Scientist: An arginine stands out on one helix of this site, with two aspartates of the starting minibinder paired against it. The target is an OmpA family protein from Lysobacter, possibly a single domain.

Target sequence: MSLLIAGTVMAACACASDRVPESGRDGEDRIVFSDPADFIGVTFKAGRPRAGEAPTIEALQSPVDVKALESDLELLKTAPANIALGTAGFTDSAECSGDACRELSLRRAKFLANWLFSHGIPRSRLSGPKGFGAEQAIGDNTTEEGRARNRRAYISYE

Starting binder: MSLEEEVKEILGKMTKDQMIKRIDKKLDKMDREKSLHQYNFLNNILSALRRVNSFEKIVKFVVRKLKKMSEKNREIKLELLEEIADEQ

Structure prediction before any mutation:
Amino acid sequence: MSLLIAGTVMAACACASDRVPESGRDGEDRIVFSDPADFIGVTFKAGRPRAGEAPTIEALQSPVDVKALESDLELLKTAPANIALGTAGFTDSAECSGDACRELSLRRAKFLANWLFSHGIPRSRLSGPKGFGAEQAIGDNTTEEGRARNRRAYISYE
Amino acid sequence: MSLEEEVKEILGKMTKDQMIKRIDKKLDKMDREKSLHQYNFLNNILSALRRVNSFEKIVKFVVRKLKKMSEKNREIKLELLEEIADEQ
Repeated sequence: MSLLIAGTVMAACACASDRVPESGRDGEDRIVFSDPADFIGVTFKAGRPRAGEAPTIEALQSPVDVKALESDLELLKTAPANIALGTAGFTDSAECSGDACRELSLRRAKFLANWLFSHGIPRSRLSGPKGFGAEQAIGDNTTEEGRARNRRAYISYE
Repeated sequence: MSLEEEVKEILGKMTKDQMIKRIDKKLDKMDREKSLHQYNFLNNILSALRRVNSFEKIVKFVVRKLKKMSEKNREIKLELLEEIADEQ
């Protein structure tokens, strides 16, 4: 039967010892840029982090994002080495435009990667960060609540 | 009933547009600080809904996530989905 690791500690990785990495292309292409099944990701205050700003947890939307970082760190430590992972960043559609969105989203992806590296994750564990600007919105950009959901970065399956 | 059949029955009560709108509305009202993992679960489903056009693939996506959970957490998430599907 399916193997579940107890609690919310996330059985996490698709490639645990009794799970087989899926190699199919059956529409998983469209999900490849979505959040990983087990990782939470973090959300950001509008326009943060700024170019040249020291990227601290003050750029995050709320204190709960620190809990999300800690959860993702724990999960990543158990992820099988053969799963290719990176970081992806995103913006809402109001905080920026054009190339500025791509740059801000990349800063968010870099923030997450660097935070993980500074907490014990080897640099070789993650592929280079990617910024997607305002693409792939998951919240309604016409409301602040939806924009807050779009201002995000997460660990992505490569 | 298998987990896949149960998920299909719940989600099948809604069109794709209904799922997106109801999950979006639920997320706007949830206290993320109190319900972080439930919030993340719905957020992941919403993300998949915006990118995938196949009902069967959405069902398989949801089943895969639920199978990674403990039985208790799976029941909580199924109840959450039923609440959304029964929204009036």

Colleague: That arginine is the target's R149. All the structures and binding changes here are computational predictions, not observations.

Scientist: Binder R32 sits in a loop, resting against target V64 and forming a salt bridge with target D65. What does R32→K do?

Colleague: Predicted binding is about unchanged, so the starting design remains the running best. The binder shifts, but lysine keeps both contacts, suggesting that either positive side chain serves.

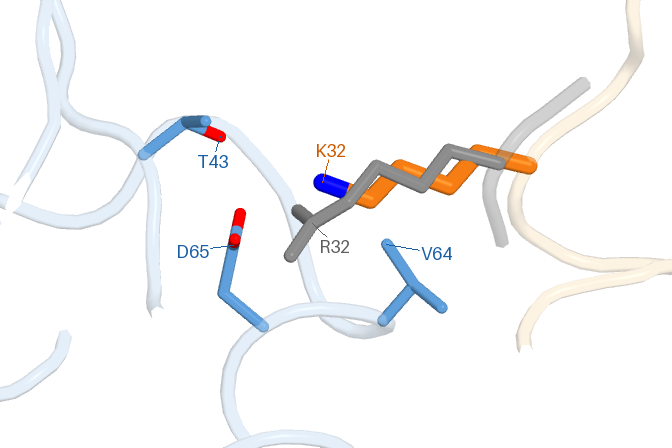
R32→K near target T43, V64 and D65, with the old side chain gray, the new one orange and target residues blue. These views use one predicted model apiece and draw its polar contacts as dashes; some don't hold up in repeat predictions, and the text doesn't count them.

Scientist: And K77→R, in binder helix 5, where the lysine has no lasting target contact?

Colleague: The modelled interface improves, making this the running best. Arginine forms a salt bridge with target D29 and hydrogen-bonds to the backbone of target G27. Its broad guanidinium group probably helps it engage both.

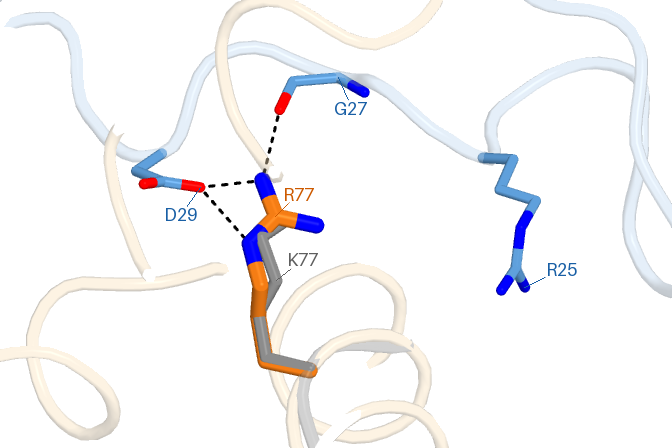
K77→R near target R25, G27 and D29.

Scientist: What about R77→Y, replacing that arginine, together with H37→F in helix 3? The histidine lies along target D26, G27 and E28, with a backbone hydrogen bond to D26.

Colleague: This design is predicted to bind better, and both substitutions carry forward. Y77 has no stable partner, while F37 meets target I40 and S71. The binder resettles, bringing its L46 and S47 against target I138. Added nonpolar contact may outweigh the lost polar bonds, though neither substitution can be credited alone.

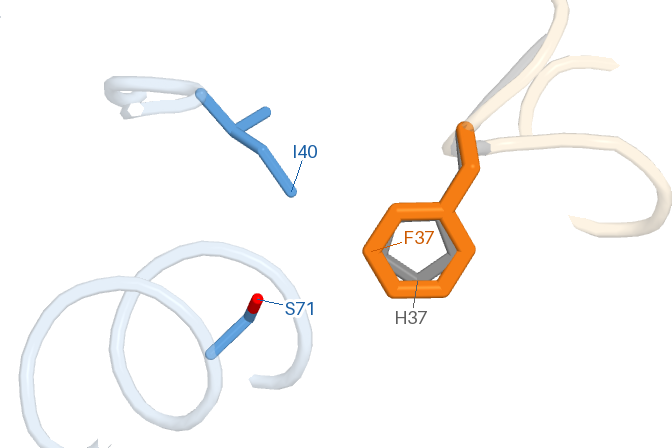
H37→F near target I40 and S71.

Scientist: Suppose R32→M comes with K60→R. Binder R32 touches target V64 and D65, while K60, in helix 4, has no regular contact.

Colleague: Predicted binding is far worse, and the pair is dropped. The binder cannot be placed reliably, so there are no new contacts to interpret. Losing the charge facing target D65 is a plausible cause, but it is not isolated.

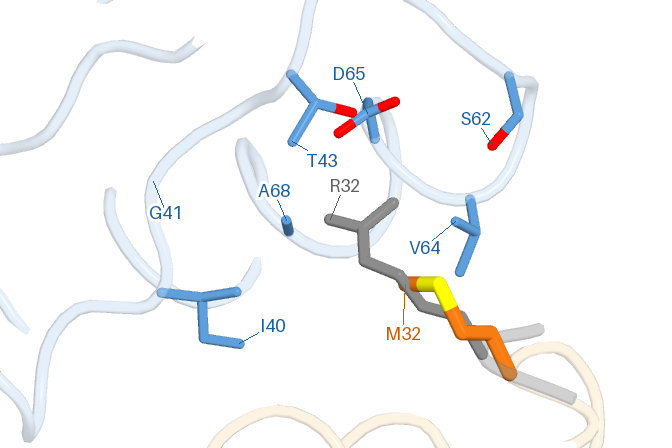
R32→M overlaid on the earlier design's pose, near target S62, V64 and D65.

Scientist: In helix 2, binder D28 leans on target E145 and forms a salt bridge with target R149. How does D28→N fare?

Colleague: It is predicted to boost binding and joins the running best. Asparagine still touches E145 and now hydrogen-bonds to R149. A neutral amide may satisfy the arginine without repelling the nearby glutamate.

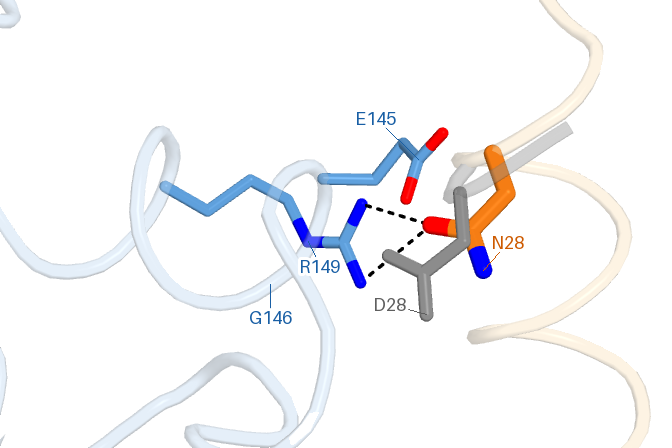
D28→N near target E145, G146 and R149.

Scientist: Take L46→Y with R51→W, both in helix 3. The leucine rests on target I138, and the arginine only grazes target Q136.

Colleague: The modelled interface deteriorates sharply, so neither stays. Y46 still meets I138 and W51 lies against Q136, but binder R50 loses its hydrogen bond to the I138 backbone. The larger rings may disturb how the helix sits, though their effects cannot be separated.

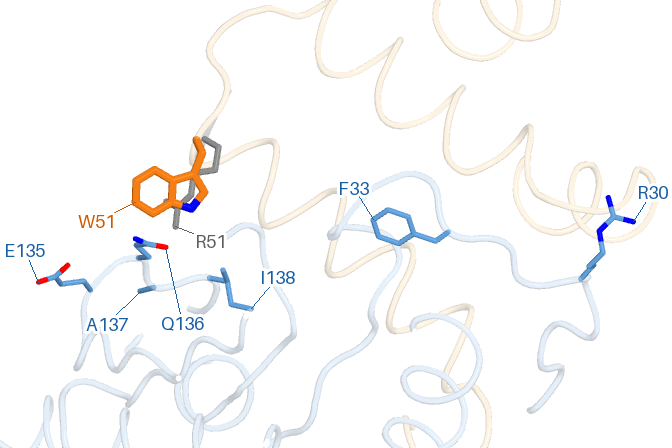
R51→W near target F33, Q136 and I138.

Scientist: What if that lightly engaged arginine changes by R51→Q, alongside K57→I in helix 4, where the lysine has no settled partner?

Colleague: Predicted binding holds about level, and the running best stands. Binder Q51 and V52 reach target I31, while I57 stays unengaged. A neutral polar residue seems tolerable at 51, at least in this pairing.

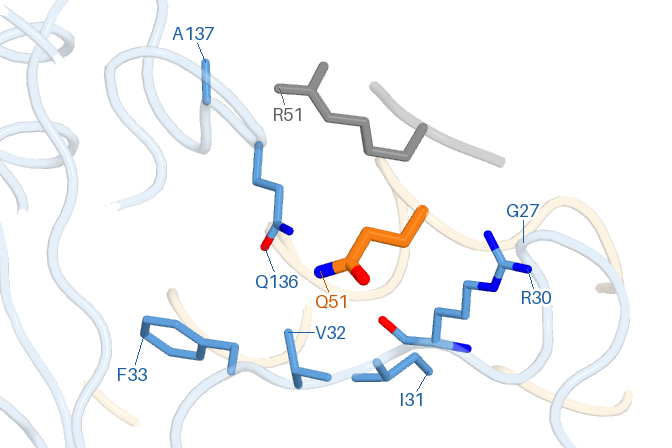
R51→Q near target I31, F33 and Q136.

Scientist: How about L46→I alone, at the binder's contact with target I138?

Colleague: It is predicted to bind worse, so leucine stays. Isoleucine does not maintain that contact. Although equally hydrophobic, it branches closer to the backbone, which probably suits this spot less well.

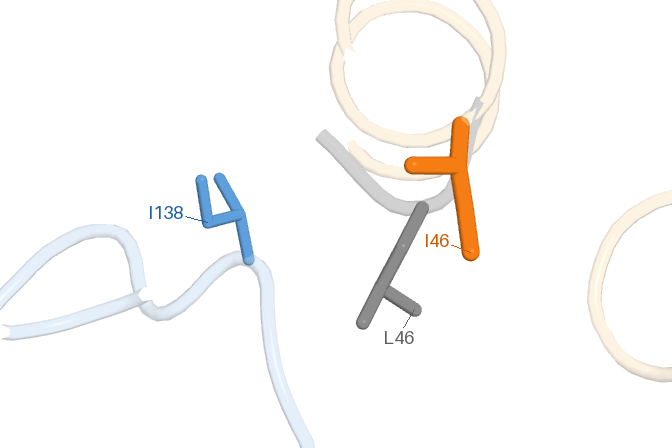
L46→I near target I138.

Scientist: Binder D24, in helix 2, forms a salt bridge with target R149, and F61, in helix 4, has no persistent contact. What happens with D24→H and F61→P?

Colleague: Together they are predicted to diminish binding greatly, and both are discarded. H24 only brushes target I138 and R149, and binder L46 and S47 leave I138. Removing the negative charge could hurt, as could putting proline, which lacks a backbone hydrogen-bond donor, into a helix.

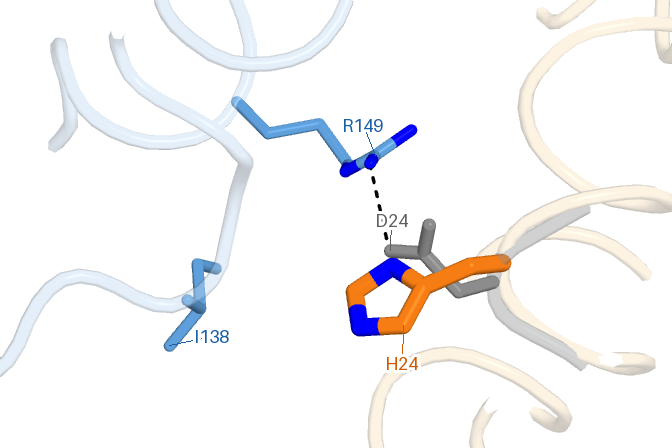
D24→H near target I138 and R149.

Scientist: And R51→L by itself, replacing the arginine that skims target Q136?

Colleague: That design is predicted to bind far worse and is set aside. Leucine finds target F33, but binder L46 loses target I138. Given the glutamine and tryptophan designs, position 51 may prefer a polar side chain, though the contacts hardly explain so large a drop.

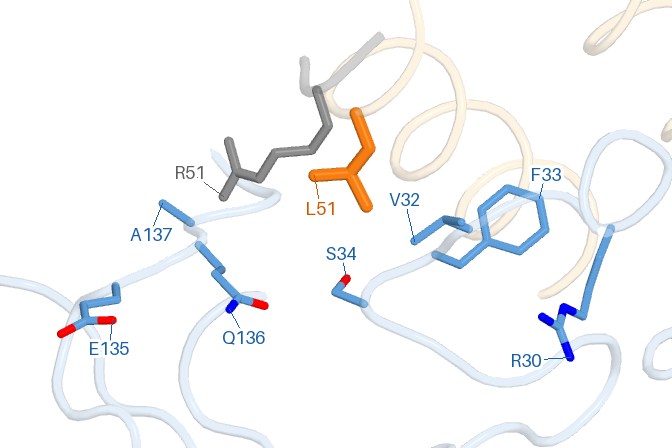
R51→L near target F33, E135 and Q136.

Scientist: Back in the binder's loop, what does R32→Y do where arginine meets target V64 and D65?

Colleague: The modelled interface deteriorates greatly, so arginine remains. Tyrosine touches V64 and hydrogen-bonds to D65, while binder L46 and S47 slip off target I138. Since lysine is tolerated, the likely requirement is positive charge, which a neutral hydrogen bond does not replace.

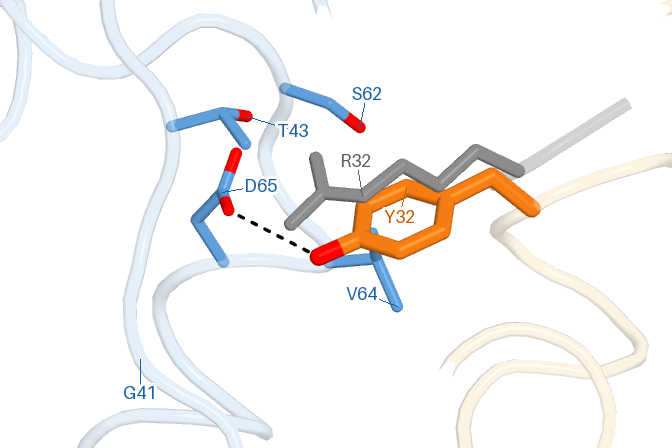
R32→Y near target S62, V64 and D65.

Scientist: Binder F37 currently sits against target I40. What follows from F37→E?

Colleague: Binding is predicted to be worse, and phenylalanine is kept. The binder adopts a different placement, with the glutamate close to target D29. It probably suffers both from losing a nonpolar ring and from bringing two negative charges together.

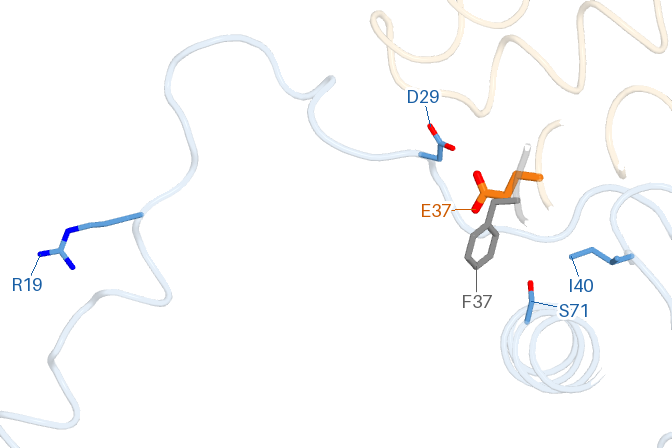
F37→E near target R19, D29, I40 and S71.

Scientist: What about D24→N, at the binder aspartate that pairs with target R149?

Colleague: This is predicted to diminish binding severely and is not retained. The salt bridge becomes a hydrogen bond, and binder L46 and S47 lose target I138, despite new contacts along helix 4. Negative charge appears important at 24, even though the same substitution is favorable at 28.

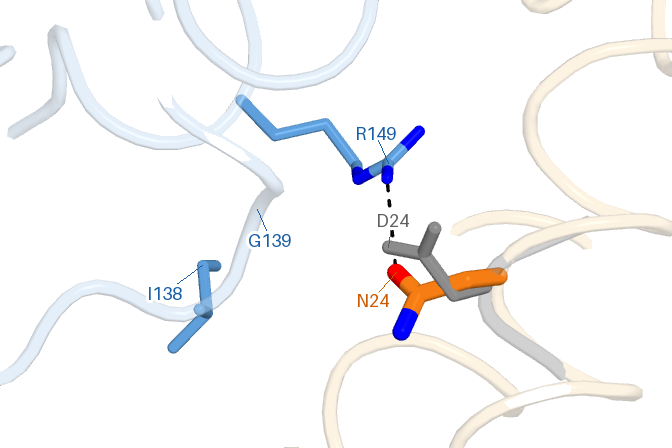
D24→N near target I138, G139 and R149.

Scientist: Binder F41, in helix 3, has no sustained contact with the target. How does F41→Y compare?

Colleague: The modelled interface is about as good as before, leaving the running best unchanged. Tyrosine finds no partner either, so its added hydroxyl presumably has little to do.

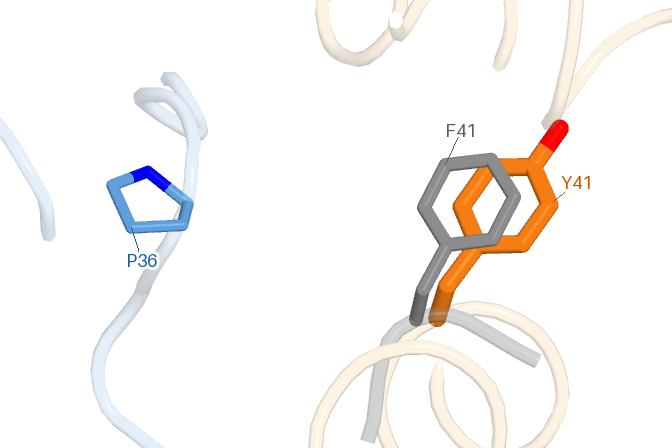
F41→Y near target P36.

Scientist: Consider R32→E with N73→R. Binder R32 contacts target V64 and D65, whereas N73, in helix 5, holds nothing consistently.

Colleague: The pair is predicted to bind far worse and is rejected. E32 keeps V64 but has no salt bridge, and binder L36 loses target V64 and A68. Binder R73 touches target G27. Reversing the charge beside D65 is the likelier cause, given the other designs at 32, but R73 may contribute.

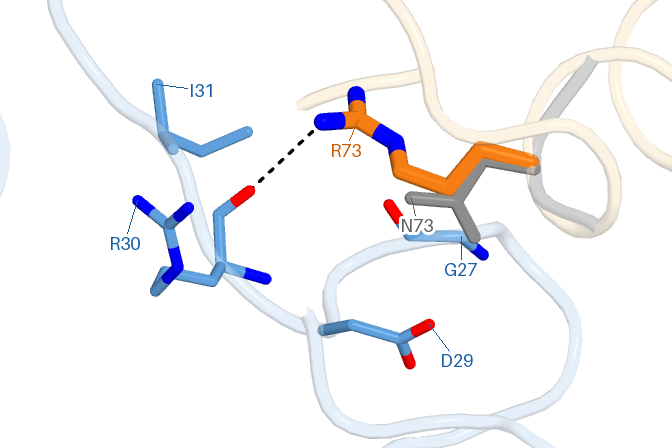
N73→R near target G27, D29, R30 and I31.

Scientist: What of D24→E with V52→I? The aspartate bridges to target R149, and the valine, in a binder loop, lacks a regular partner.

Colleague: The modelled interface improves, and both enter the running best. E24 only lightly touches target I138, G139, D140 and R149, and I52 has no stable contact. Elsewhere, binder Y39 hydrogen-bonds to target R149, binder F61 meets target A37, and binder K68 bonds to the backbone of target V32. Glutamate may preserve a useful charge while letting the binder settle differently, but the gain belongs to the pair.

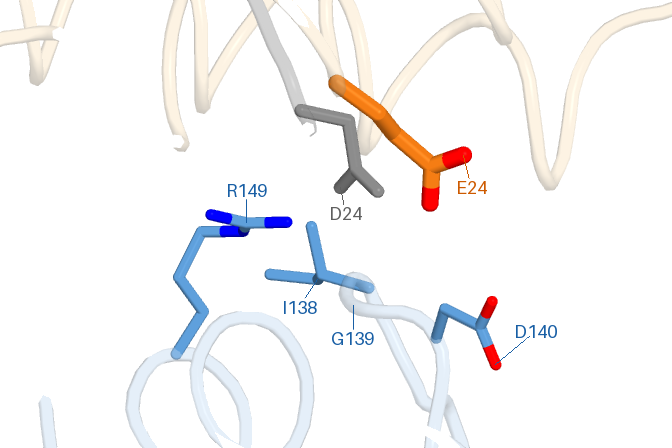
D24→E near target I138, G139, D140 and R149.

Scientist: Binder N40, in helix 3, touches target I40. Binder K65, in helix 4, touches target A37 and forms a salt bridge with target D38. What do N40→F and K65→N do?

Colleague: They are predicted to diminish binding greatly, so neither is kept. F40 contacts target F39 and I40, but N65 loses the salt bridge and scarcely reaches A37. Binder Y39 and K68 also lose hydrogen bonds. The extra nonpolar contact apparently cannot repay these losses, and either substitution could be responsible.

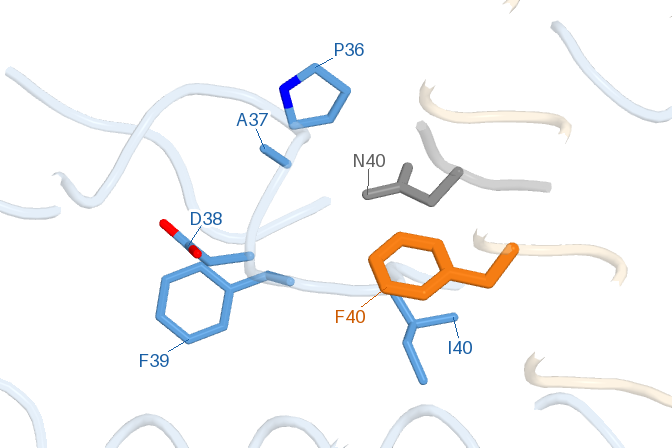
N40→F near target A37, D38, F39 and I40.

Scientist: And K68→R, in helix 4? The lysine hydrogen-bonds to target S34 and the target V32 backbone, and pairs with target D38.

Colleague: Predicted binding is essentially the same, so lysine stays. Arginine preserves those interactions and fits more closely against S34, suggesting that either positive donor suits this spot.

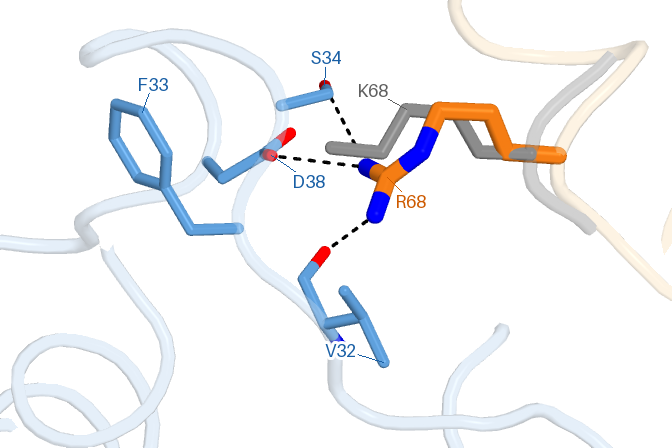
K68→R near target V32, F33, S34 and D38.

Scientist: Which design is best overall?

Colleague: The one carrying D24→E, D28→N, H37→F, V52→I and K77→Y, the last by way of arginine. It is predicted to bind far better than the start, with a confidently modelled interface.

Final binder: MSLEEEVKEILGKMTKDQMIKRIEKKLNKMDREKSLFQYNFLNNILSALRRINSFEKIVKFVVRKLKKMSEKNREIYLELLEEIADEQ

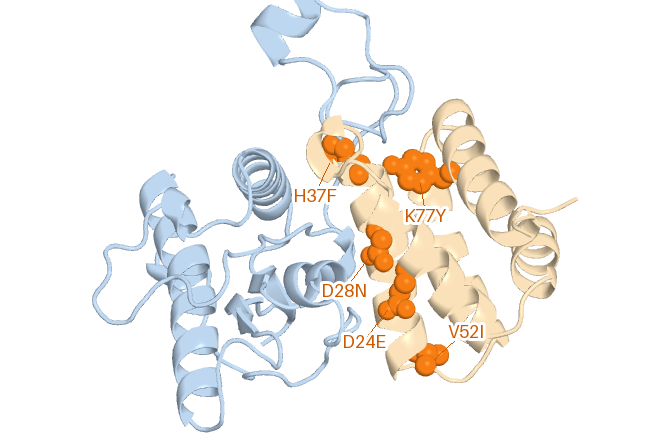
The final complex, with the target pale blue, the binder pale orange and side chains that differ from the start as orange spheres.

Scientist: So what does this target want from a binder?

Colleague: The predictions favor carefully placed charge. Binder position 32 wants arginine or lysine facing target D65. Near target R149, they favor an acidic residue at 24, even without a firm salt bridge, and neutral asparagine at 28. Positive side chains at 65 and 68 complement target D38, although 65 is never changed alone.

Nonpolar contacts come largely from binder helix 3, with L36 and F37 against target I40, and L46 against target I138 beside binder S47 and R50. Several designs predicted to bind worse lose contact with I138, so it appears worth protecting.

The predictions argue against removing the charge at binder 24 or 32, and against glutamate at 37, isoleucine at 46 or leucine at 51. Tryptophan at 51, proline at 61 and phenylalanine at 40 are suspect too, though only from paired substitutions. A new contact is best judged by what the rest of the modelled interface gives up to make it.